The target was a thiol-disulfide isomerase/thioredoxin from Oxalobacteraceae, possibly one domain of a larger protein. Its site was mostly helical, with an adjoining strand and loops, and the binder was a nanobody. All structures and binding effects described here were predicted by computer, and none was measured.

Target sequence: MPVLIIDNENRPQLAQILAEDGWVVACLCAAWCGSCREYQTSFTALAHRHPDTRFVWIDIEDQADLMDDLDVDNFPTLLIQRGQIVTFLGPVELDLRLAERIFLAQHTKNPAELAADAFSTAERRKWQSNGNLVLRLQNSASKMSAE

Starting nanobody: QVQLQESGGGLVQAGGSLRLSCAASGNISNVILMGWYRQAPGKERELVASIFNGTTLNYADSVKGRFTISRDNAKNTVYLQMNSLKPEDTAVYYCAAVERVTISLGLYFPAFQMYWGQGTQVTVSS

In silico complex, binder last:
Amino acid sequence: MPVLIIDNENRPQLAQILAEDGWVVACLCAAWCGSCREYQTSFTALAHRHPDTRFVWIDIEDQADLMDDLDVDNFPTLLIQRGQIVTFLGPVELDLRLAERIFLAQHTKNPAELAADAFSTAERRKWQSNGNLVLRLQNSASKMSAE
Amino acid sequence: QVQLQESGGGLVQAGGSLRLSCAASGNISNVILMGWYRQAPGKERELVASIFNGTTLNYADSVKGRFTISRDNAKNTVYLQMNSLKPEDTAVYYCAAVERVTISLGLYFPAFQMYWGQGTQVTVSS
């Protein structure tokens, strides 16, 4: 499945995947980041190996209304969700093996394990509000409707 | 709203057993996880055992084989049977519930709401 580069036209597609309890792996980057450009090819290769998961690319400056209050200090940053549950949020090095290990560590867990992990620690509980794409897509849609 | 009331804590010798109870009341129809957490002095509150969707059990590695979580659906009560207790199990134990709140817009899956009990002290003497 090709990587979905998030833009103003395709946010509903991302929202639908999450509403259906699907797996999403998002790479958070910026166009000026050389590390991100180098990583994009590896991320595309990773997406090809995992066709049951939607891989998305989010330029946080291009998508500022969606992402602007998320405290992302390092690029690339990986955000992994299944449906409403954020399973990972953190920086990754330019190492495809590390990103794949992180993904598989989440993807092989059953729903009960994912829920337990998501609420296990204060940091992981914060991910559910701070990094949750479902909430961010809804909040962004509400602001656009009000304008 | 969900209200949680714990009971069953106390002082026990190492190797002993205790059974904690957590009675849940209020609207529990959207609760996706109930569980027991513990907070040892100077540490963060951490998950010990949980029940997902009322049926699927999960345990922290440190308690596997010694602790058993169970539920009485008729009473909306969750239990933690703690056997082979160690001094390292000394903590305040909290019952918690995670509620998934759904709004009317279809695309919005609301944030989760955590509910906590008041806590019950478990002390395991050496």

Numbering ran sequentially along each chain, without an antibody numbering scheme. At the start, the nanobody's CDR2 lay against target Pro111, Ala112, Ala115 and Ala116. Framework residues Tyr37 and Leu47 hydrogen-bonded to the backbone of target Phe119 and Ser120, while CDR3 reached target Ala19, Gln84, Ile85, Phe119, Arg125, Val134 and Gln138. Every mutation was made in the nanobody, on the running best.

Round 1 tried T56Y in CDR2, where the threonine rested against target Ala112. The variant was predicted to bind more weakly and was dropped. It could not be placed reliably on the target, so its contacts were unknown, though tyrosine may have been too bulky here.

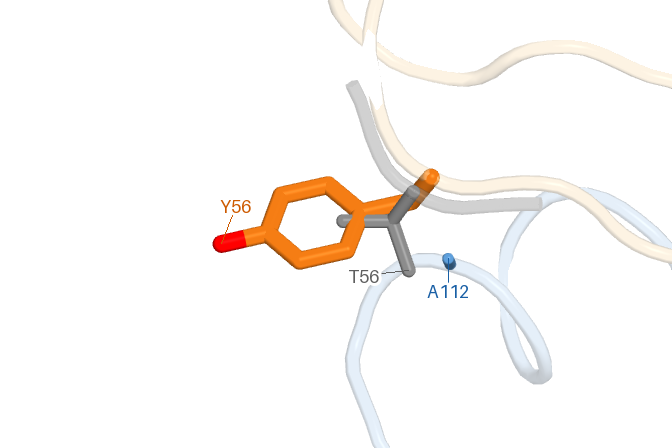
T56Y beside target Ala112, with the old side chain gray, the new one orange and the target's residues blue. In every panel, a dashed line is a polar contact in that particular model; the text follows the consensus of the predictions, so the two can differ.

Round 2 combined L33I, S50N, F109M and F112L. Binder Leu33 had touched target Ala115, and Ser50 had grazed Ala116. Binder Phe109 had met target Ala19 and Val134, and Phe112 had met Gln84, Ile85 and Phe119. The modelled interaction got weaker, and the set was discarded. Binder Met109 exchanged target Ala19 for Ala15 and Leu137, Leu112 lost Ile85, and Leu47 lost Ala116. New contacts elsewhere apparently did not compensate, but no single mutation could be blamed.

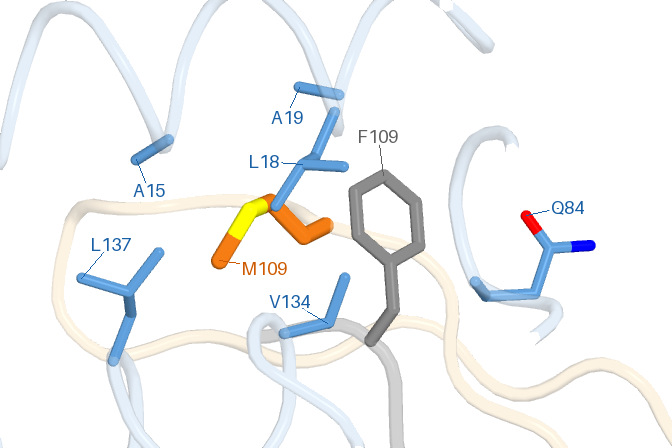
F109M among target Ala15, Leu18, Ala19, Gln84, Val134 and Leu137.

Round 3 paired F52Y with Y108P. Binder Phe52 had covered target Pro111, Ala112 and Ala115, while Tyr108 had only brushed Gln138. The pair was expected to enhance affinity and became the running best. Binder Tyr52 kept the same partners, and Pro108 grazed target Asn139. Elsewhere, binder Leu33 reached target Phe119, and the Gly106 backbone hydrogen-bonded to Ser142. Proline restricts backbone motion and may have reshaped CDR3, although its effect was not isolated.

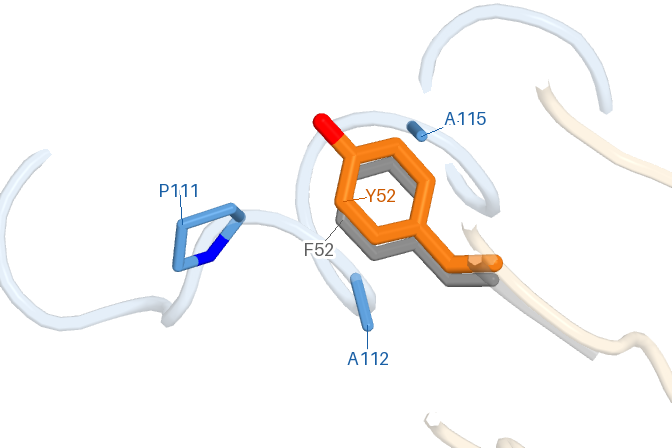
F52Y with target Pro111, Ala112 and Ala115.

In round 4 came N58V and F109L. Binder Asn58 had lain against target Ala116, and Phe109 by now made only slight contact with Leu135. This design was predicted to bind more tightly, so both mutations were kept. Binder Val58 spanned target Ala112, Glu113 and Ala116, Met114 gained Phe119, and Leu109 had no lasting partner. A nonpolar side chain plausibly suited the alanine-rich helix better than an amide, though either mutation could have contributed.

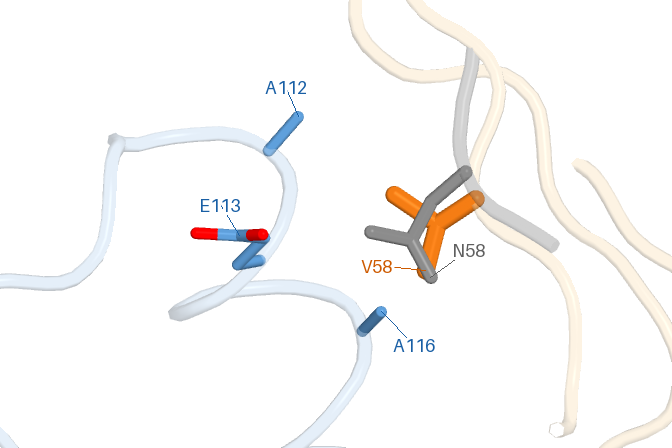
N58V with target Ala112, Glu113 and Ala116.

Round 5 introduced Y52W and L109P. Binder Tyr52 had covered target Pro111, Ala112 and Ala115, whereas Leu109 had lacked a regular contact. The modelled interaction got much weaker, and neither mutation was retained. The contacts did not explain this, since binder Trp52 kept the same partners and Pro109 gained none. The larger ring or a proline-constrained loop might have caused strain.

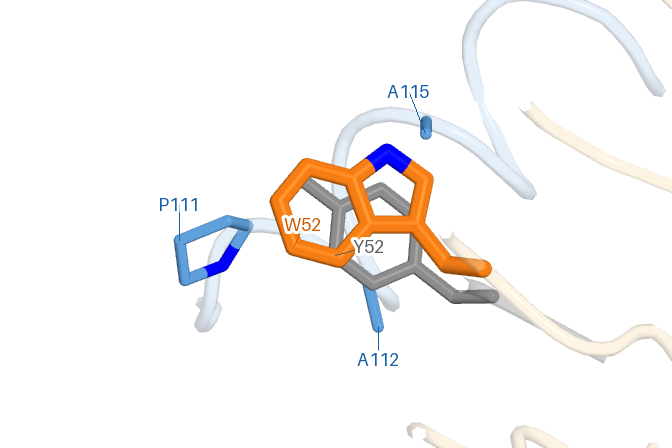
Y52W against target Pro111, Ala112 and Ala115.

Round 6 tested R100Y with F112Q. Binder Arg100 had touched target Gln84, and Phe112 had sat against Gln84, Ile85 and Phe119. Together they were expected to reduce affinity and were set aside. Binder Tyr100 added target Ile85, and nearby CDR3 residues gained contacts, but Gln112 held no steady partner. Removing a hydrophobic group from beside target Ile85 and Phe119 was a likely cost.

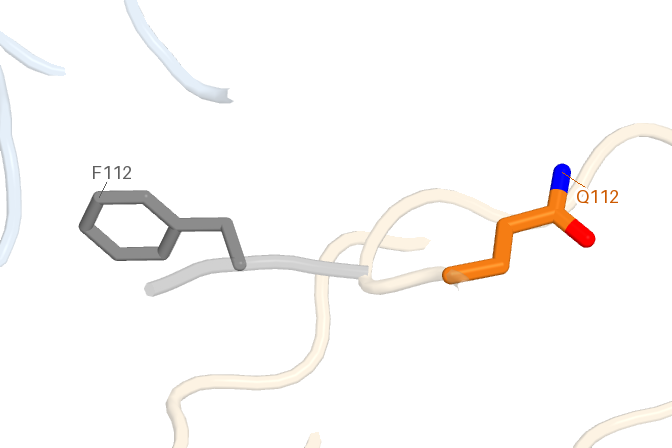
F112Q, with the old binder laid onto the new pose and no target residue close enough to be drawn.

Round 7 made the single mutation I103L, at a residue that had skimmed target Leu135 and Gln138. Predicted binding was essentially unchanged, and the isoleucine stayed. Binder Leu103 grazed only target Gln138, and Leu47 lost its backbone hydrogen bond to Ser120. Exchanging isomers at so light a contact probably mattered little.

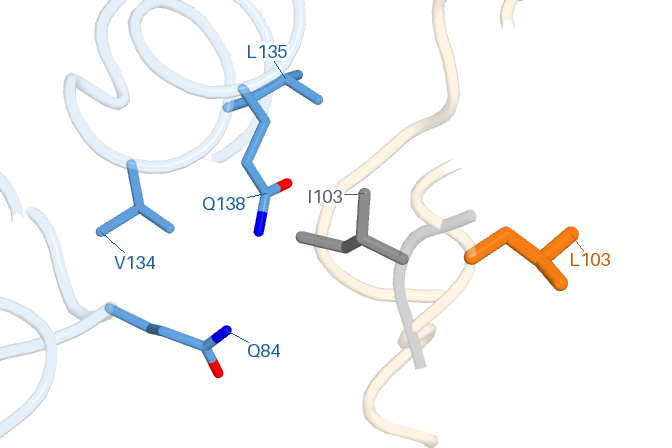
I103L near target Gln84, Val134, Leu135 and Gln138.

Round 8 took F112L on its own, replacing the ring that had contacted target Gln84, Ile85 and Phe119. The variant was predicted to bind more tightly and became the running best. Binder Leu112 retained target Gln84 and Phe119. Elsewhere, binder Arg100 formed a salt bridge with target Asp21, Glu44 met Ala122, and Leu107 met Leu137. Leucine preserved the hydrophobic character and may have let its neighbors settle differently in this background.

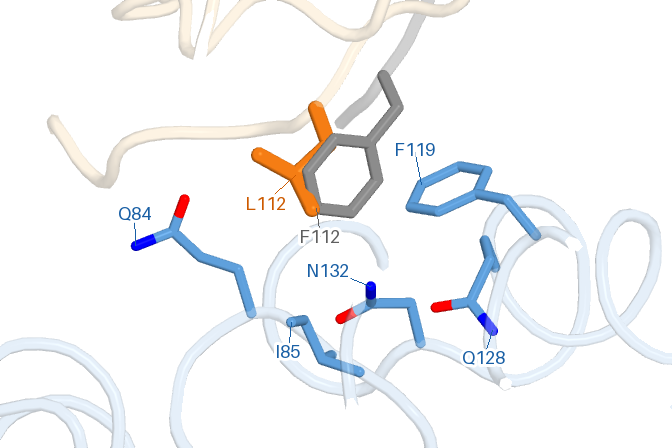
F112L with target Gln84, Ile85, Phe119, Gln128 and Asn132.

Round 9 brought S50I, G106N, P110Q and A111W. Binder Pro110 had rested on target Gln84. The others had made only glancing contacts with the target: Ser50 with Ala116, Gly106 with Ala141, Ser142 and Ser145, and Ala111 with Gln84 and Leu135. The modelled interaction stayed about the same, so the running best stood. Binder Ile50 now pressed on target Ala116, and Trp111 on Leu135. However, binder Leu107 lost target Leu137, and Leu109 lost a backbone hydrogen bond to Gln138. Gains and losses may have cancelled.

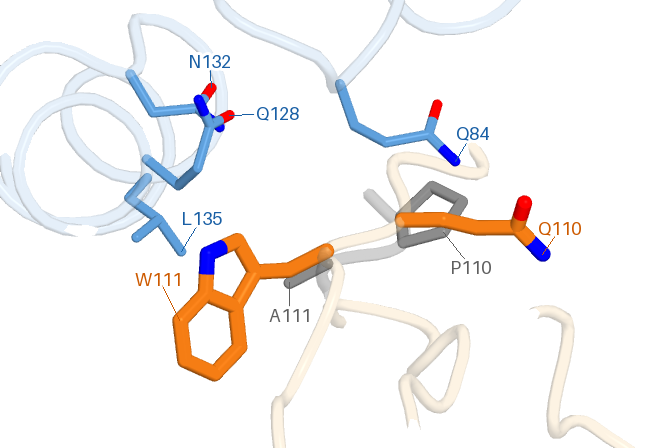
A111W and P110Q with target Gln84, Gln128, Asn132 and Leu135.

Round 10 applied G106R, P110S, A111I and M114I. Binder Gly106, Pro110 and Ala111 began with the contacts just described, and Met114 had touched target Phe119 and Arg125. The set was expected to enhance affinity and was carried forward. Binder Ile111 engaged target Val134 and Leu135, and Leu107 moved from Leu137 to Ala15. Binder Ile114 kept only target Phe119, Ser110 made faint contacts, and Arg106 had no steady ones. The salt bridge to target Asp21 and the hydrogen bond to Gln138 were lost. Better hydrophobic packing around target Val134 may have outweighed these losses, but the credit belonged to the whole set.

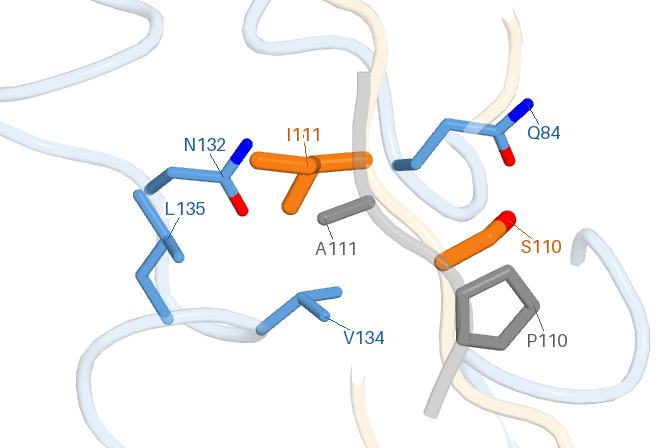
A111I and P110S with target Gln84, Asn132, Val134 and Leu135.

Round 11 tried R106Y and S110T. Binder Arg106 had had no consistent partner, and Ser110 had brushed target Gln84 and Val134. No appreciable change in affinity was expected, and the pair was not adopted. Binder Tyr106 also remained unengaged, while Thr110 hydrogen-bonded to target Gln84. An exposed hydrogen bond competes with water, which might explain the lack of benefit.

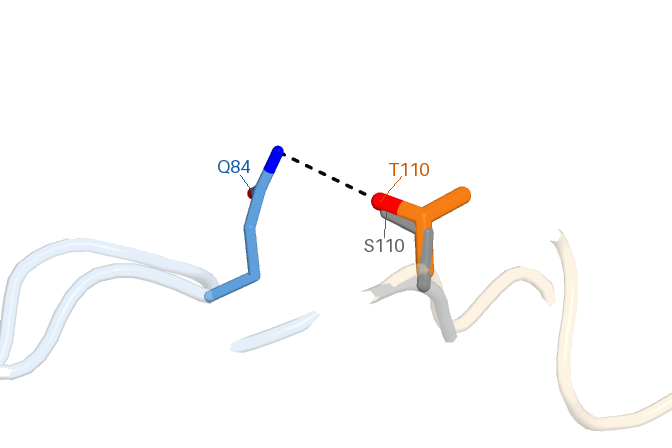
S110T beside target Gln84.

Round 12 combined I103L and L112F. By this stage, binder Ile103 lay against target Val134, Leu135 and Gln138, and Leu112 against Gln84, Ile85 and Phe119. The variant was predicted to bind about as tightly, leaving the running best in place. Binder Leu103 kept only target Gln138, Phe112 matched the leucine's partners, and Leu109 gained Ala15. Leucine's earlier advantage at position 112 may therefore have depended on the surrounding loop.

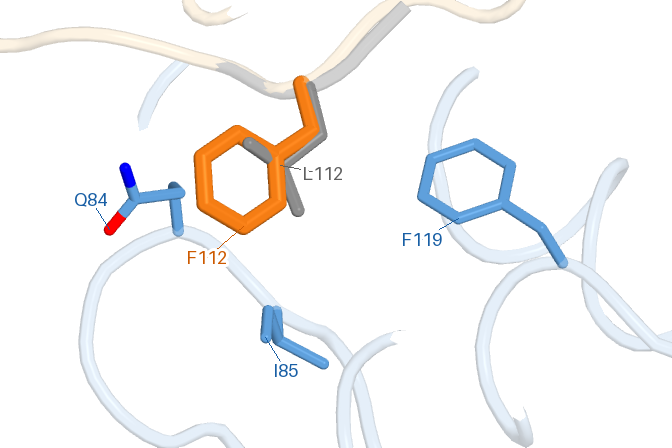
L112F with target Gln84, Ile85 and Phe119.

Round 13 paired L112N with I114Y. Both original side chains had touched target Phe119, with binder Leu112 also meeting Gln84 and Ile85. The variant was predicted to bind far more weakly and was rejected. No dependable binding arrangement emerged. Asparagine may have repeated the polarity problem suspected for glutamine, and tyrosine may have crowded the site, but the two effects could not be separated.

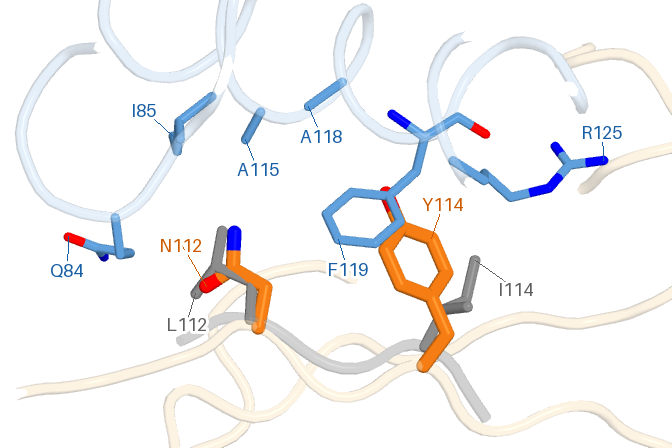
L112N and I114Y, with the variant laid onto the earlier design's pose, near target Gln84, Ile85, Ala115, Ala118, Phe119 and Arg125.

Round 14 tested Y52F with S110T. Binder Tyr52 had covered target Pro111, Ala112 and Ala115, and Ser110 had skimmed Gln84 and Val134. The modelled interaction held level, and neither mutation was kept. Both new residues reproduced the old contacts, this time without a hydrogen bond from binder Thr110. The tyrosine hydroxyl thus seemed dispensable, suggesting that Y108P may have mattered more in round 3.

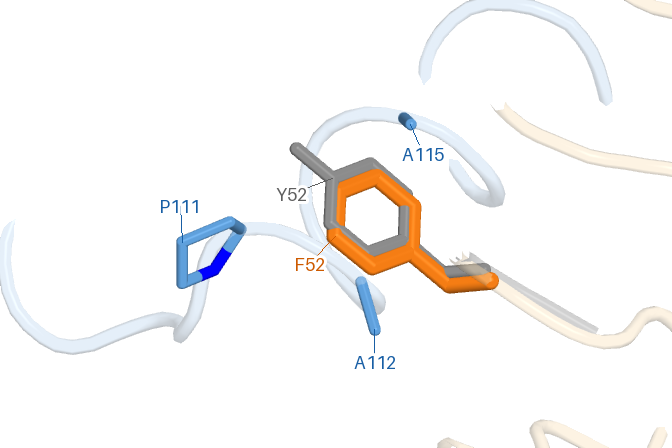
Y52F over target Pro111, Ala112 and Ala115.

Round 15 made V58F, where the valine had spanned target Ala112, Glu113 and Ala116. Predicted affinity hardly moved, so valine remained. The ring reached the same residues, but binder Leu33 lost target Ala115, Leu47 lost Ala116, and Leu107 lost Ala15. The helix surface apparently accepted extra bulk without rewarding it.

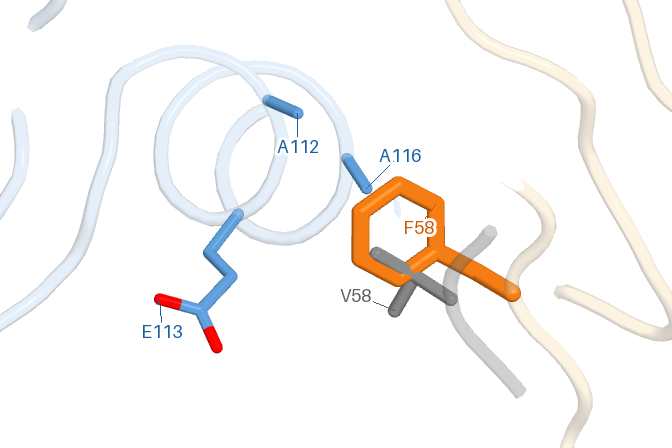
V58F against target Ala112, Glu113 and Ala116.

Round 16 tried Y52V, removing the ring that had covered target Pro111, Ala112 and Ala115. The variant was predicted to bind about equally well and was not taken forward. Binder Val52 touched only target Ala112, and Leu33, Leu47 and Val58 also lost contacts along that helix. The contacts did not explain this tolerance, which suggested that an aromatic ring was optional here.

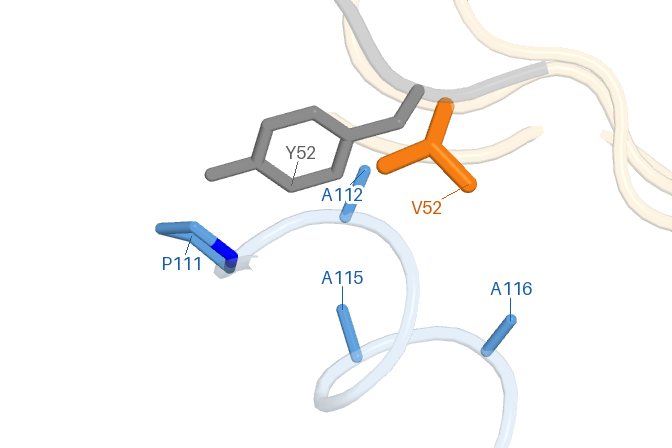
Y52V with target Pro111, Ala112, Ala115 and Ala116.

The best design overall came from round 10 and carried F52Y, N58V, G106R, Y108P, F109L, P110S, A111I, F112L and M114I. It was predicted to bind far more tightly than the starting nanobody, with a confidently modelled interface.

Final nanobody: QVQLQESGGGLVQAGGSLRLSCAASGNISNVILMGWYRQAPGKERELVASIYNGTTLVYADSVKGRFTISRDNAKNTVYLQMNSLKPEDTAVYYCAAVERVTISLRLPLSILQIYWGQGTQVTVSS

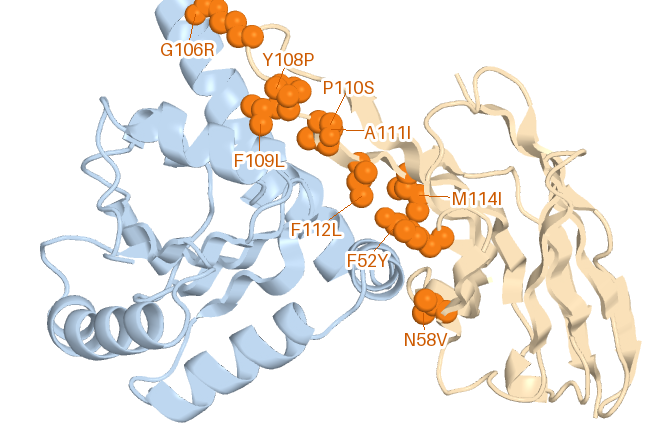
The whole final complex, with the target pale blue, the binder pale orange and the side chains that differ from the start as orange spheres.

Taken together, the predictions favored a largely hydrophobic binding face. Target Phe119 was central, surrounded by binder Tyr37, Val98, Leu112 and Ile114, with leucine or phenylalanine suiting position 112. Binder Tyr37, Arg45 and Leu47, never mutated, supplied hydrogen bonds involving target Phe119, Arg125 and Ser120. Along the target helix from Pro111 to Ala116, valine or phenylalanine served at binder position 58, and tyrosine, phenylalanine or valine at 52. The favored design also covered target Ala15, Leu18, Ala19, Val134 and Leu135 with aliphatic side chains at binder positions 103, 107, 109 and 111, whereas positions 106 and 110 seemed permissive.

The predictions argued against tyrosine at binder position 56 and, with less certainty because other mutations accompanied them, against polar amides at 112. They most strongly disfavored Y52W together with L109P, and L112N together with I114Y.